# Design review: a minibinder against UPF0246 protein HMPREF0863_00016

This site posed a problem of mixed chemistry. A helical stretch of the target set methionine and leucine among serines and acidic residues, while a neighboring loop presented histidine, tyrosine, lysine and exposed backbone. A binder had to cover the nonpolar surface while accommodating the polar groups around it.

The target was the UPF0246 protein HMPREF0863_00016 from Bacillota: MLYIISPTKTMKTTTHYKPSAMPQLWEKAELLLANIKMLTVEDIMHFMHVKEALAIQTKQRFDQLSFHENGYCAIEAYDGLQFKYMQMEDLAMSELSYLQEHLRILSAFYGIVRPFDSIQPYRLEMQCKLKVQDYNDLYAYWQDTLAKVLLKEVHTHKEKYLLNLSSKEYEKAIRPYIPKEQWIDVIFQVEKKGKRKVEATQAKMARGRMVHFLAQRQVETLAEVYQFQEDGYQLDKERTGNQQIVFYKKG

The starting design was an 89-residue minibinder: MSREERFDGYGGRLRPRVIIRSARRALREVRRYIGRDPERAAEAMRLLEFILEQAEYIVETREELRKLRRIQSAAERLRARLDRILAAA

The predicted pose of the binder on its target:
Amino acid sequence: MLYIISPTKTMKTTTHYKPSAMPQLWEKAELLLANIKMLTVEDIMHFMHVKEALAIQTKQRFDQLSFHENGYCAIEAYDGLQFKYMQMEDLAMSELSYLQEHLRILSAFYGIVRPFDSIQPYRLEMQCKLKVQDYNDLYAYWQDTLAKVLLKEVHTHKEKYLLNLSSKEYEKAIRPYIPKEQWIDVIFQVEKKGKRKVEATQAKMARGRMVHFLAQRQVETLAEVYQFQEDGYQLDKERTGNQQIVFYKKG
Amino acid sequence: MSREERFDGYGGRLRPRVIIRSARRALREVRRYIGRDPERAAEAMRLLEFILEQAEYIVETREELRKLRRIQSAAERLRARLDRILAAA
């Protein structure tokens, strides 16, 4: 199985591990970079809805970005609550090797990133209305490219499912091109006052804990995914089915 | 990043002695299974190769590098043998 997660807007440049390879779609990312480098600070402010200081930083990162220099391990470079809760510092080498084989990080710039792929700091959201050549947005730019890579890779796994741990923004880039029977949403709900809903912060923490659990247990089957019981979460057997796995906890 | 930060941040797993020991353990697993369980040997081989990639980044002394190169040479020979076994299956 492959587990699909979102990137973060913020990134850091400290690492403890050596990156092992370039991202698989680096050539398409290089073409995208050439188009982004033509943007002014004002263009970036407009398309990304950011103030001038952040737009300047964004432009500087893209202007400095190289495919010929050493980058940072992707799993260490993304900086956010979900990645914090993955607690990779507590994982053994066999568990990290498992994540390299099973975890895929979506990226508006790189397309798909493996945990130990070499990346450099960037800021680009998938839902950005950036025109690239004749493509009206990044969803059009990527088309079915990300899905094709994921389907080819998952074919080599024992169970051929894509488990969605990503946000709606990022899943939109792949879900329309994935066979329904191979796509499984993993959902984390909090129950408050008798109502269950997804809370963004809690969902990010739970997704990080799930990734840690999958690596620690060396999960190979859906049945093993159902055993997740971290942070008070338990399986909702009524809402779990062929297309989704639902966990809930009391808030 | 300093060497001390690199070695201290992950429960000691990034220390030269620890990573060389981990590589040797994975190498023994490849040898154990290559003749009787090629799929399990392949799993151990992927782990060994992953560890060796990190070990080049971590080892620093001449003696540590010699130990690493011996393991790398053994790994290359075992990879070639394993690939022949799996291709024949």

All structures and changes in binding were predicted computationally, and none was confirmed by measurement. In each trial, a script made swaps in the current lead, which began as the starting design.

## Helix 2 and the N-terminal loop

In trial 1, the binder with L47Y and F50Q was predicted to be a far weaker hit than the current lead. On binder helix 2, Leu47 had rested against target Ser94, and Phe50 had covered target Met93, Leu96, Ser97 and Phe116. The variant could not be placed reliably on the target. Replacing a broad nonpolar ring with an amide plausibly undermined the interface, although the bulkier Tyr47 could also have contributed.

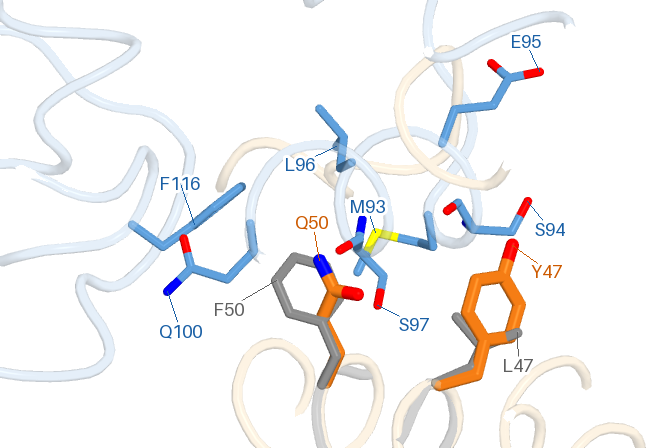
L47Y and F50Q are laid onto the earlier pose near target Met93, Ser94, Leu96 and Phe116, with old side chains gray, new ones orange and target residues blue. Throughout, dashed lines are the polar contacts of just the one model drawn; some don't hold up in repeat predictions, and the text doesn't count them.

When M1T went into the binder in trial 2, predicted affinity held. The terminal Met1 had touched target Thr15 and His16, whereas threonine found no lasting partner. Binder Tyr57 gained a hydrogen bond to the backbone of target Thr15. Either that compensated or the terminal contact was worth little, and the swap was not kept.

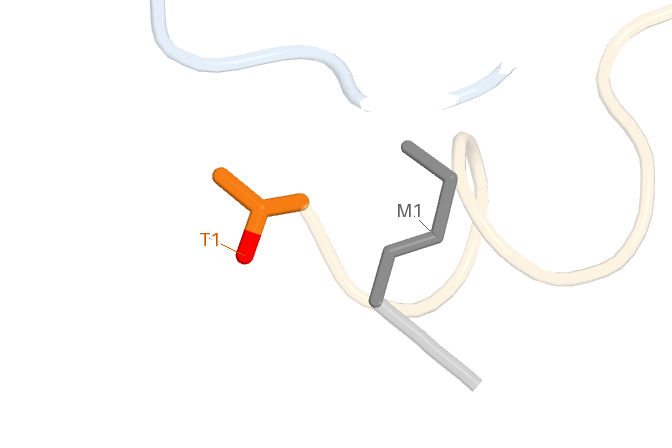
M1T is shown with the old binder laid onto the new pose and no target residue close enough to draw.

The short version for L14M with Y57W, in trial 3, was better predicted binding. The binder shifted, and its loop residue 14 moved from target His16 and Tyr17 to Met93. On helix 2, Tyr57 had touched only target Lys18, but tryptophan reached Tyr17 as well, as might be expected of a broader ring. Binder Arg6 gained a hydrogen bond to the backbone of target Asp90, and contact with target His16 passed from binder Met1 and Tyr10 to Arg13. Neither swap could be credited alone, and both entered the current lead.

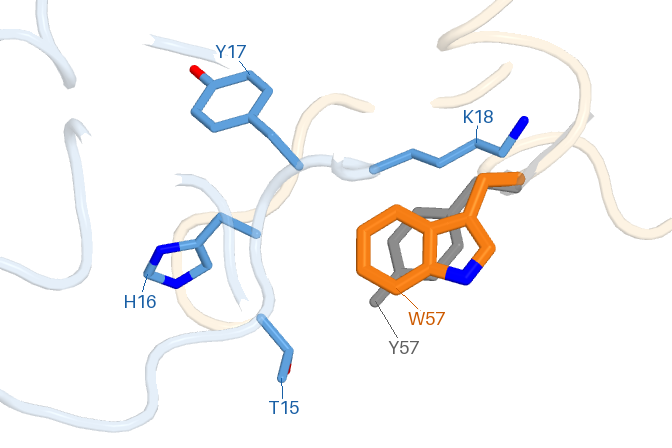
Y57W is shown with target Thr15, His16, Tyr17 and Lys18.

Introduced together in trial 4, R46Q and E53A sharply impaired predicted binding. Both sat on binder helix 2. Arg46 had formed a salt bridge with target Glu101, which neutral glutamine could only lean against. Glu53 had lain along target Lys18 and Ser20, while alanine scarcely reached Lys18. Binder Arg6 found a salt bridge with target Glu95, but this apparently did not make up for the paired losses.

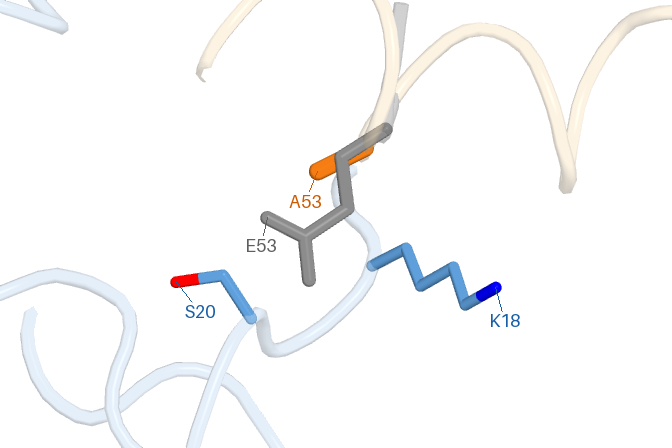
E53A is shown with target Lys18 and Ser20.

## Around target Met93 and Ser94

The F7V and I51L variant of trial 5 showed reduced binding in the prediction. Phe7, in the binder's loop, had only grazed target Tyr17 and Glu89, and valine made no consistent contact. Residue 51 on helix 2 still met target Met93, but the binder shifted, its Ile19 leaving Met93 and its Gln54 leaving target Phe116. Either the smaller loop residue or leucine's different branching could have disturbed the fit.

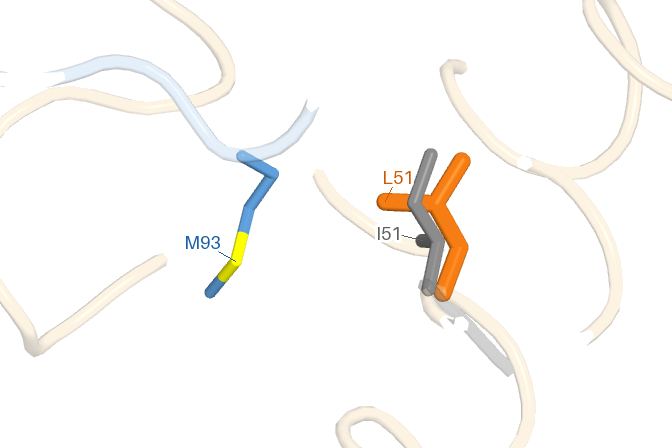
I51L is shown with target Met93.

In trial 6, the binder with L47I was a weaker predicted hit than the current lead. Isoleucine touched target Ser94 just as leucine had. However, binder Arg13 lost target His16, binder Gln54 lost target Phe116, and binder Glu43 approached the similarly charged target Glu220. Since the two side chains are isomers, the result suggested that shape at this position influenced how the whole helix sat.

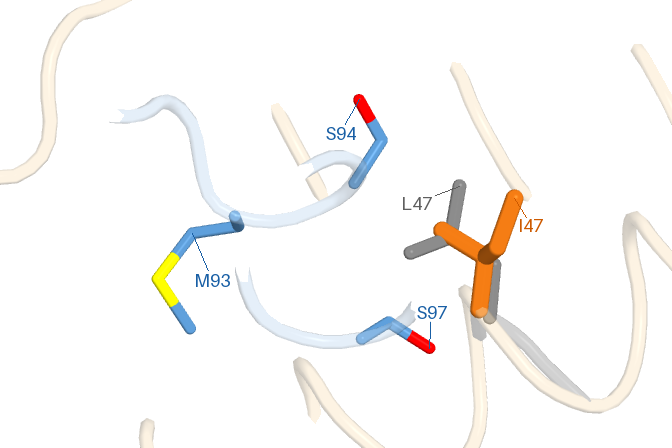
L47I is shown with target Met93, Ser94 and Ser97.

With I51T in the binder in trial 7, predicted affinity rose. Threonine kept isoleucine's contact with target Met93, and the gains appeared around it: binder Ser22 reached Met93, while binder Met14 and Ile58 met target Tyr17. Threonine branches next to the backbone like isoleucine but is smaller, so it may have let its neighbors settle closer. Its hydroxyl showed no hydrogen bond to the target. The swap joined L14M and Y57W in the current lead.

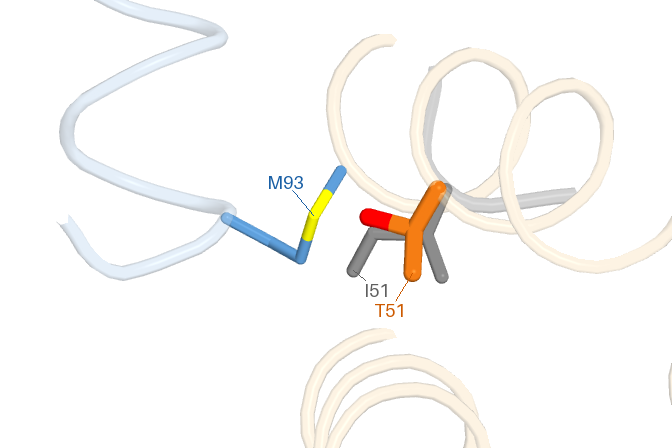
I51T is shown with target Met93.

## Helix 1 and the surface around target Ser20

For I20L in trial 8, the prediction came down to no real change in binding. Neither isoleucine nor leucine at this position on binder helix 1 engaged the target consistently. The conservative swap had no interface contact to alter, and it was set aside.

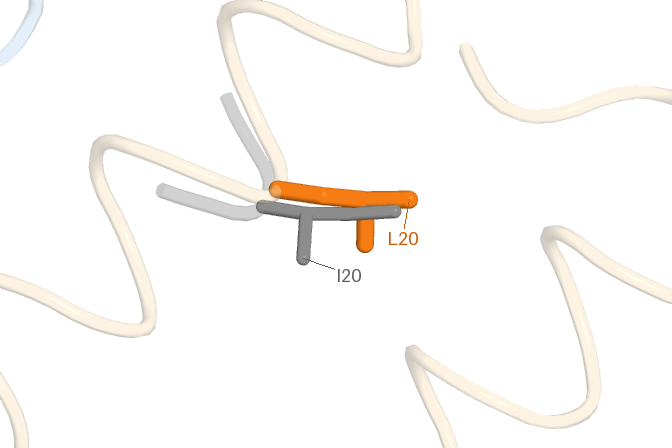
I20L is shown with no target residue close enough to draw.

Swapped into the current lead in trial 9, E53N impaired modelled binding. Binder Glu53 had lain against target Lys18 and Ser20 and hydrogen-bonded to Ser20. The shorter, neutral asparagine bonded instead to Lys18 and to the backbone of target Lys18 and Pro19. Meanwhile, binder Met14 lost target Tyr17, binder Ser22 lost target Met93, and binder Phe50 lost target Gln100. The new hydrogen bonds seemed to come at the expense of packing elsewhere.

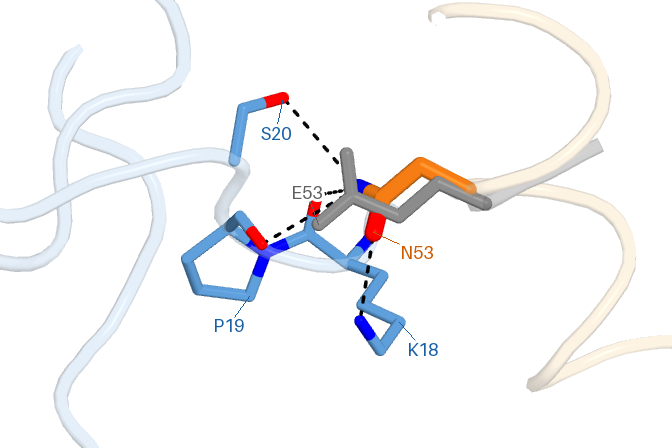
E53N is shown with target Lys18, Pro19 and Ser20.

The E29R variant of trial 10 showed essentially unchanged binding in the model. The swap reversed a charge on binder helix 1, but neither side chain had a regular target partner. Charge at that position appeared to matter little, and the current lead stayed as it was.

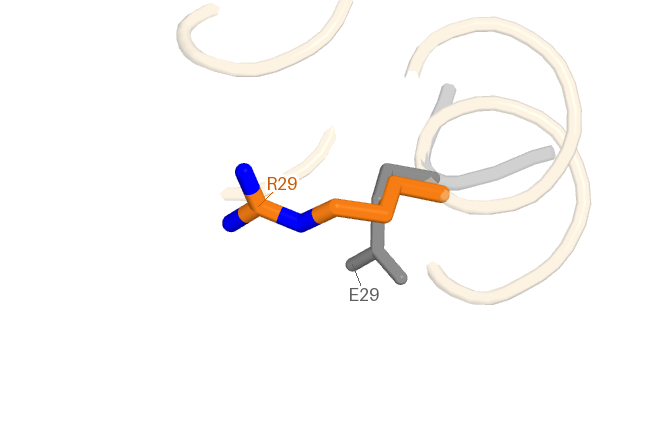
E29R is shown with no target residue near enough to appear.

In trial 11, the binder with F50W was computed to be a weaker hit than the current lead. Tryptophan retained phenylalanine's contacts with target Met93, Leu96, Ser97 and Phe116, gave up Gln100, and hydrogen-bonded to Ser20. Binder Glu53 lost its own bond to that serine, binder Arg46 lost its salt bridge with target Glu101, and binder Gln54 left target Phe116. The larger ring probably fitted only by displacing its neighbors.

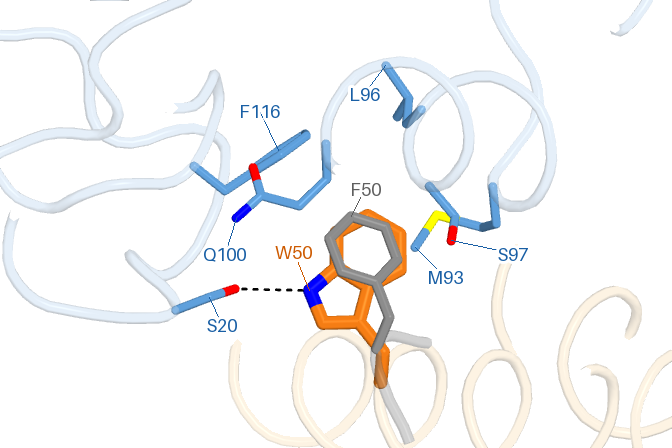
F50W is shown with target Ser20, Met93, Leu96, Ser97, Gln100 and Phe116.

When I19V and E53N went in together in trial 12, predicted affinity held. Ile19 on binder helix 1 had packed against target Met93, which valine only brushed. Asn53 again traded target Ser20 for bonds to Lys18 and Pro19. The binder shifted, bringing its Tyr10 onto target Tyr17 and Glu89 but drawing its Met14 and Ser22 off Met93. Because E53N alone had been unfavorable, valine apparently offset it, perhaps by allowing this different seating. The pair was not carried forward.

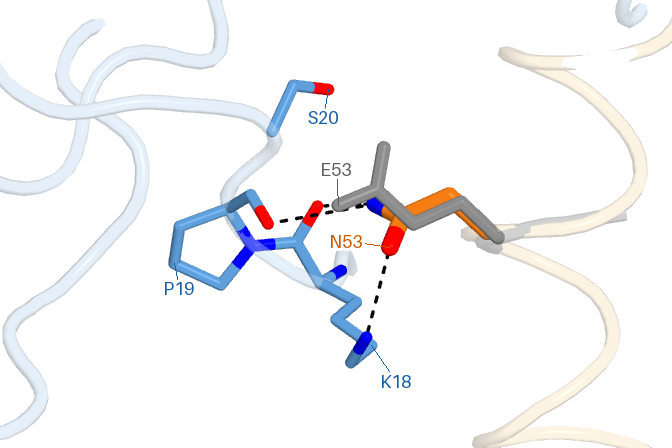
E53N is shown beside target Lys18, Pro19 and Ser20.

The verdict on S22E with E53N, in trial 13, was likely worse binding. Ser22 on binder helix 1 had touched target Met93, and glutamate added a hydrogen bond to its backbone. Asn53 bonded to target Lys18 but gave up Ser20, and binder Met14 and Ile58 both left target Tyr17. Since E53N had also fared worse alone, the result showed only that S22E did not rescue it.

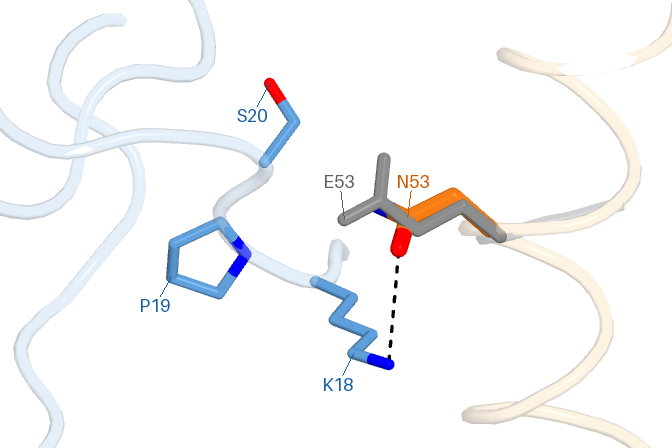
E53N is drawn with target Lys18, Pro19 and Ser20.

Swapped into the current lead in trial 14, I19T and E53V weakened predicted binding. Thr19 hardly reached target Met93, where isoleucine had packed. Val53 still touched target Lys18 and Ser20 but could not reproduce glutamate's hydrogen bond. As the binder shifted, its Phe7, Phe50 and Gln54 lost target Glu89, Gln100 and Phe116, respectively. Both swaps shortened a contacting side chain, and their effects could not be separated.

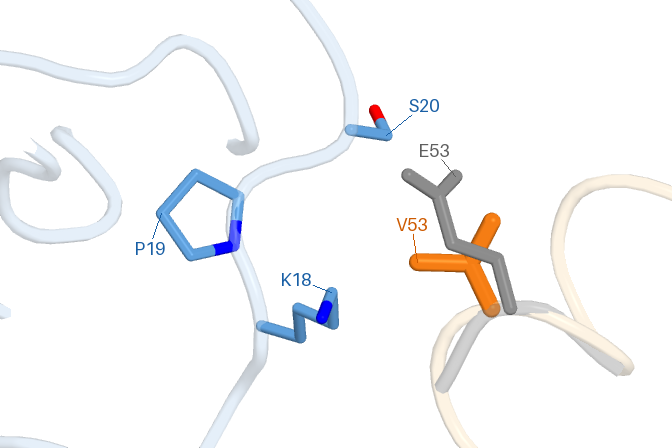
E53V is shown with target Lys18, Pro19 and Ser20.

## Helix 3 and the flanks of the site

The R66E variant of trial 15 showed about the same predicted binding. Position 66 lay on binder helix 3 and had no persistent target contact as either arginine or glutamate. Like the charge reversal at position 29, this one was tolerated but not kept.

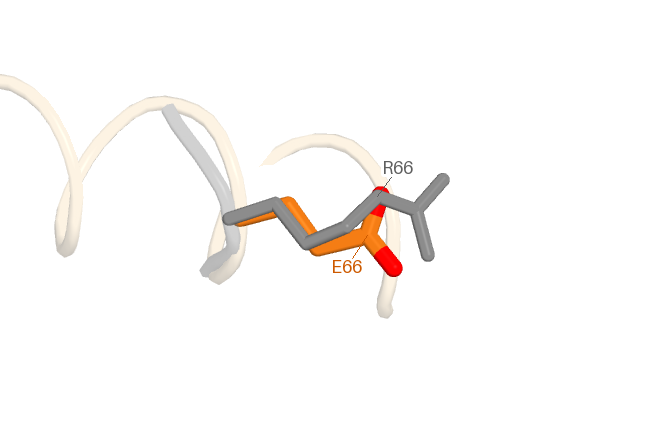
R66E is shown with no target residue close enough to draw.

In trial 16, the binder with R13L and R46E was predicted to be a much weaker hit than the current lead. Arg13 in the binder's loop had rested on target His16, a contact leucine did not maintain. Glu46 put a negative charge beside target Glu101, where arginine had formed a salt bridge. The binder shifted and lost packing against target Glu89, Met93 and Gln100. Repulsion was a plausible cause, consistent with trial 4, but position 46 was never changed alone.

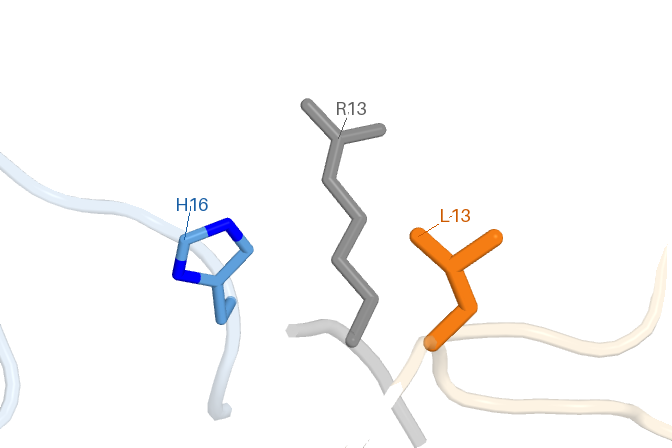
R13L is shown with target His16.

When L47M went into the binder in trial 17, predicted affinity fell. Methionine kept leucine's contact with target Ser94 and extended to Ser97, but the binder moved and its Glu53 lost both target Lys18 and the bond to Ser20. As with L47I, binder Arg13 left target His16 and binder Glu43 approached target Glu220. Leucine's shape seemed to seat the helix better than either alternative.

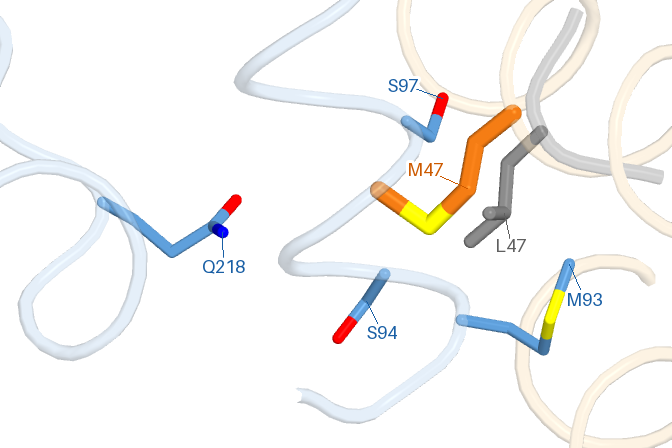
L47M is shown with target Met93, Ser94, Ser97 and Gln218.

The short version for R6E with W57Q, in trial 18, was much worse predicted binding. Binder Arg6 had hydrogen-bonded to the backbone of target Asp90 and lain along Asp90, Leu91 and Ala92, whereas glutamate only skimmed Ala92. Binder Trp57 had bonded to the backbone of target Thr15 and covered Tyr17 and Lys18. Glutamine engaged only Lys18, and binder Met14 and Ile58 also left Tyr17. Both an acid near the target's acidic stretch and the missing ring could have been costly.

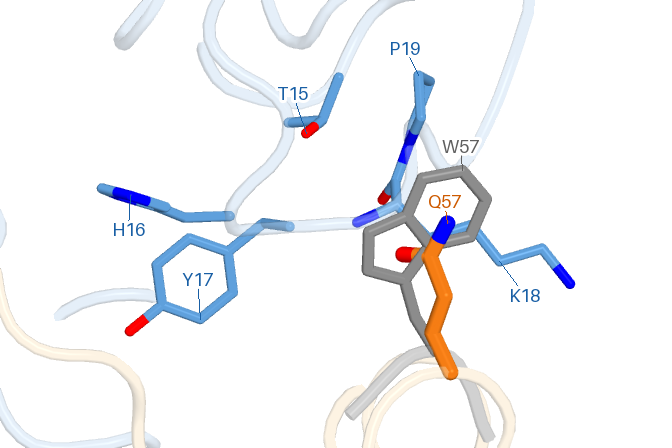
W57Q is shown with target Thr15, His16, Tyr17, Lys18 and Pro19.

## The interface as a whole

The best design came from trial 7 and carried L14M, I51T and Y57W. Its interface was modelled with confidence, and it was predicted to bind far better than the starting design.

Its sequence was: MSREERFDGYGGRMRPRVIIRSARRALREVRRYIGRDPERAAEAMRLLEFTLEQAEWIVETREELRKLRRIQSAAERLRARLDRILAAA

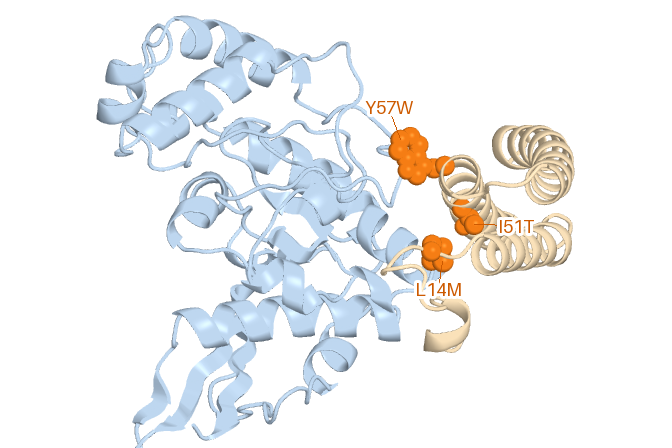
The final complex is shown with the target pale blue, the binder pale orange and the side chains that differ from the start as orange spheres.

At the center, the predictions favored phenylalanine at binder position 50, spread over target Met93, Leu96 and Phe116, with leucine at 47 against target Ser94. Target Met93 was best surrounded by a small threonine at 51 together with binder Met14, Ile19 and Ser22. Along the target's loop, the favored arrangement put binder Trp57, Met14 and Ile58 on Tyr17, with binder Gln54 bonded to the backbone of Lys18 and binder Glu53 to Ser20.

At the flanks, the predictions favored positive charge toward the target's acids, with binder Arg46 at Glu101 and binder Arg3 and Arg6 at Asp90, although that evidence came from paired swaps and modelled contacts. They argued against acids at binder positions 6 and 46, a larger ring at 50, isoleucine or methionine at 47, and shortening Glu53 without a compensating change. An added hydrogen bond was generally not favored when it cost the surrounding packing.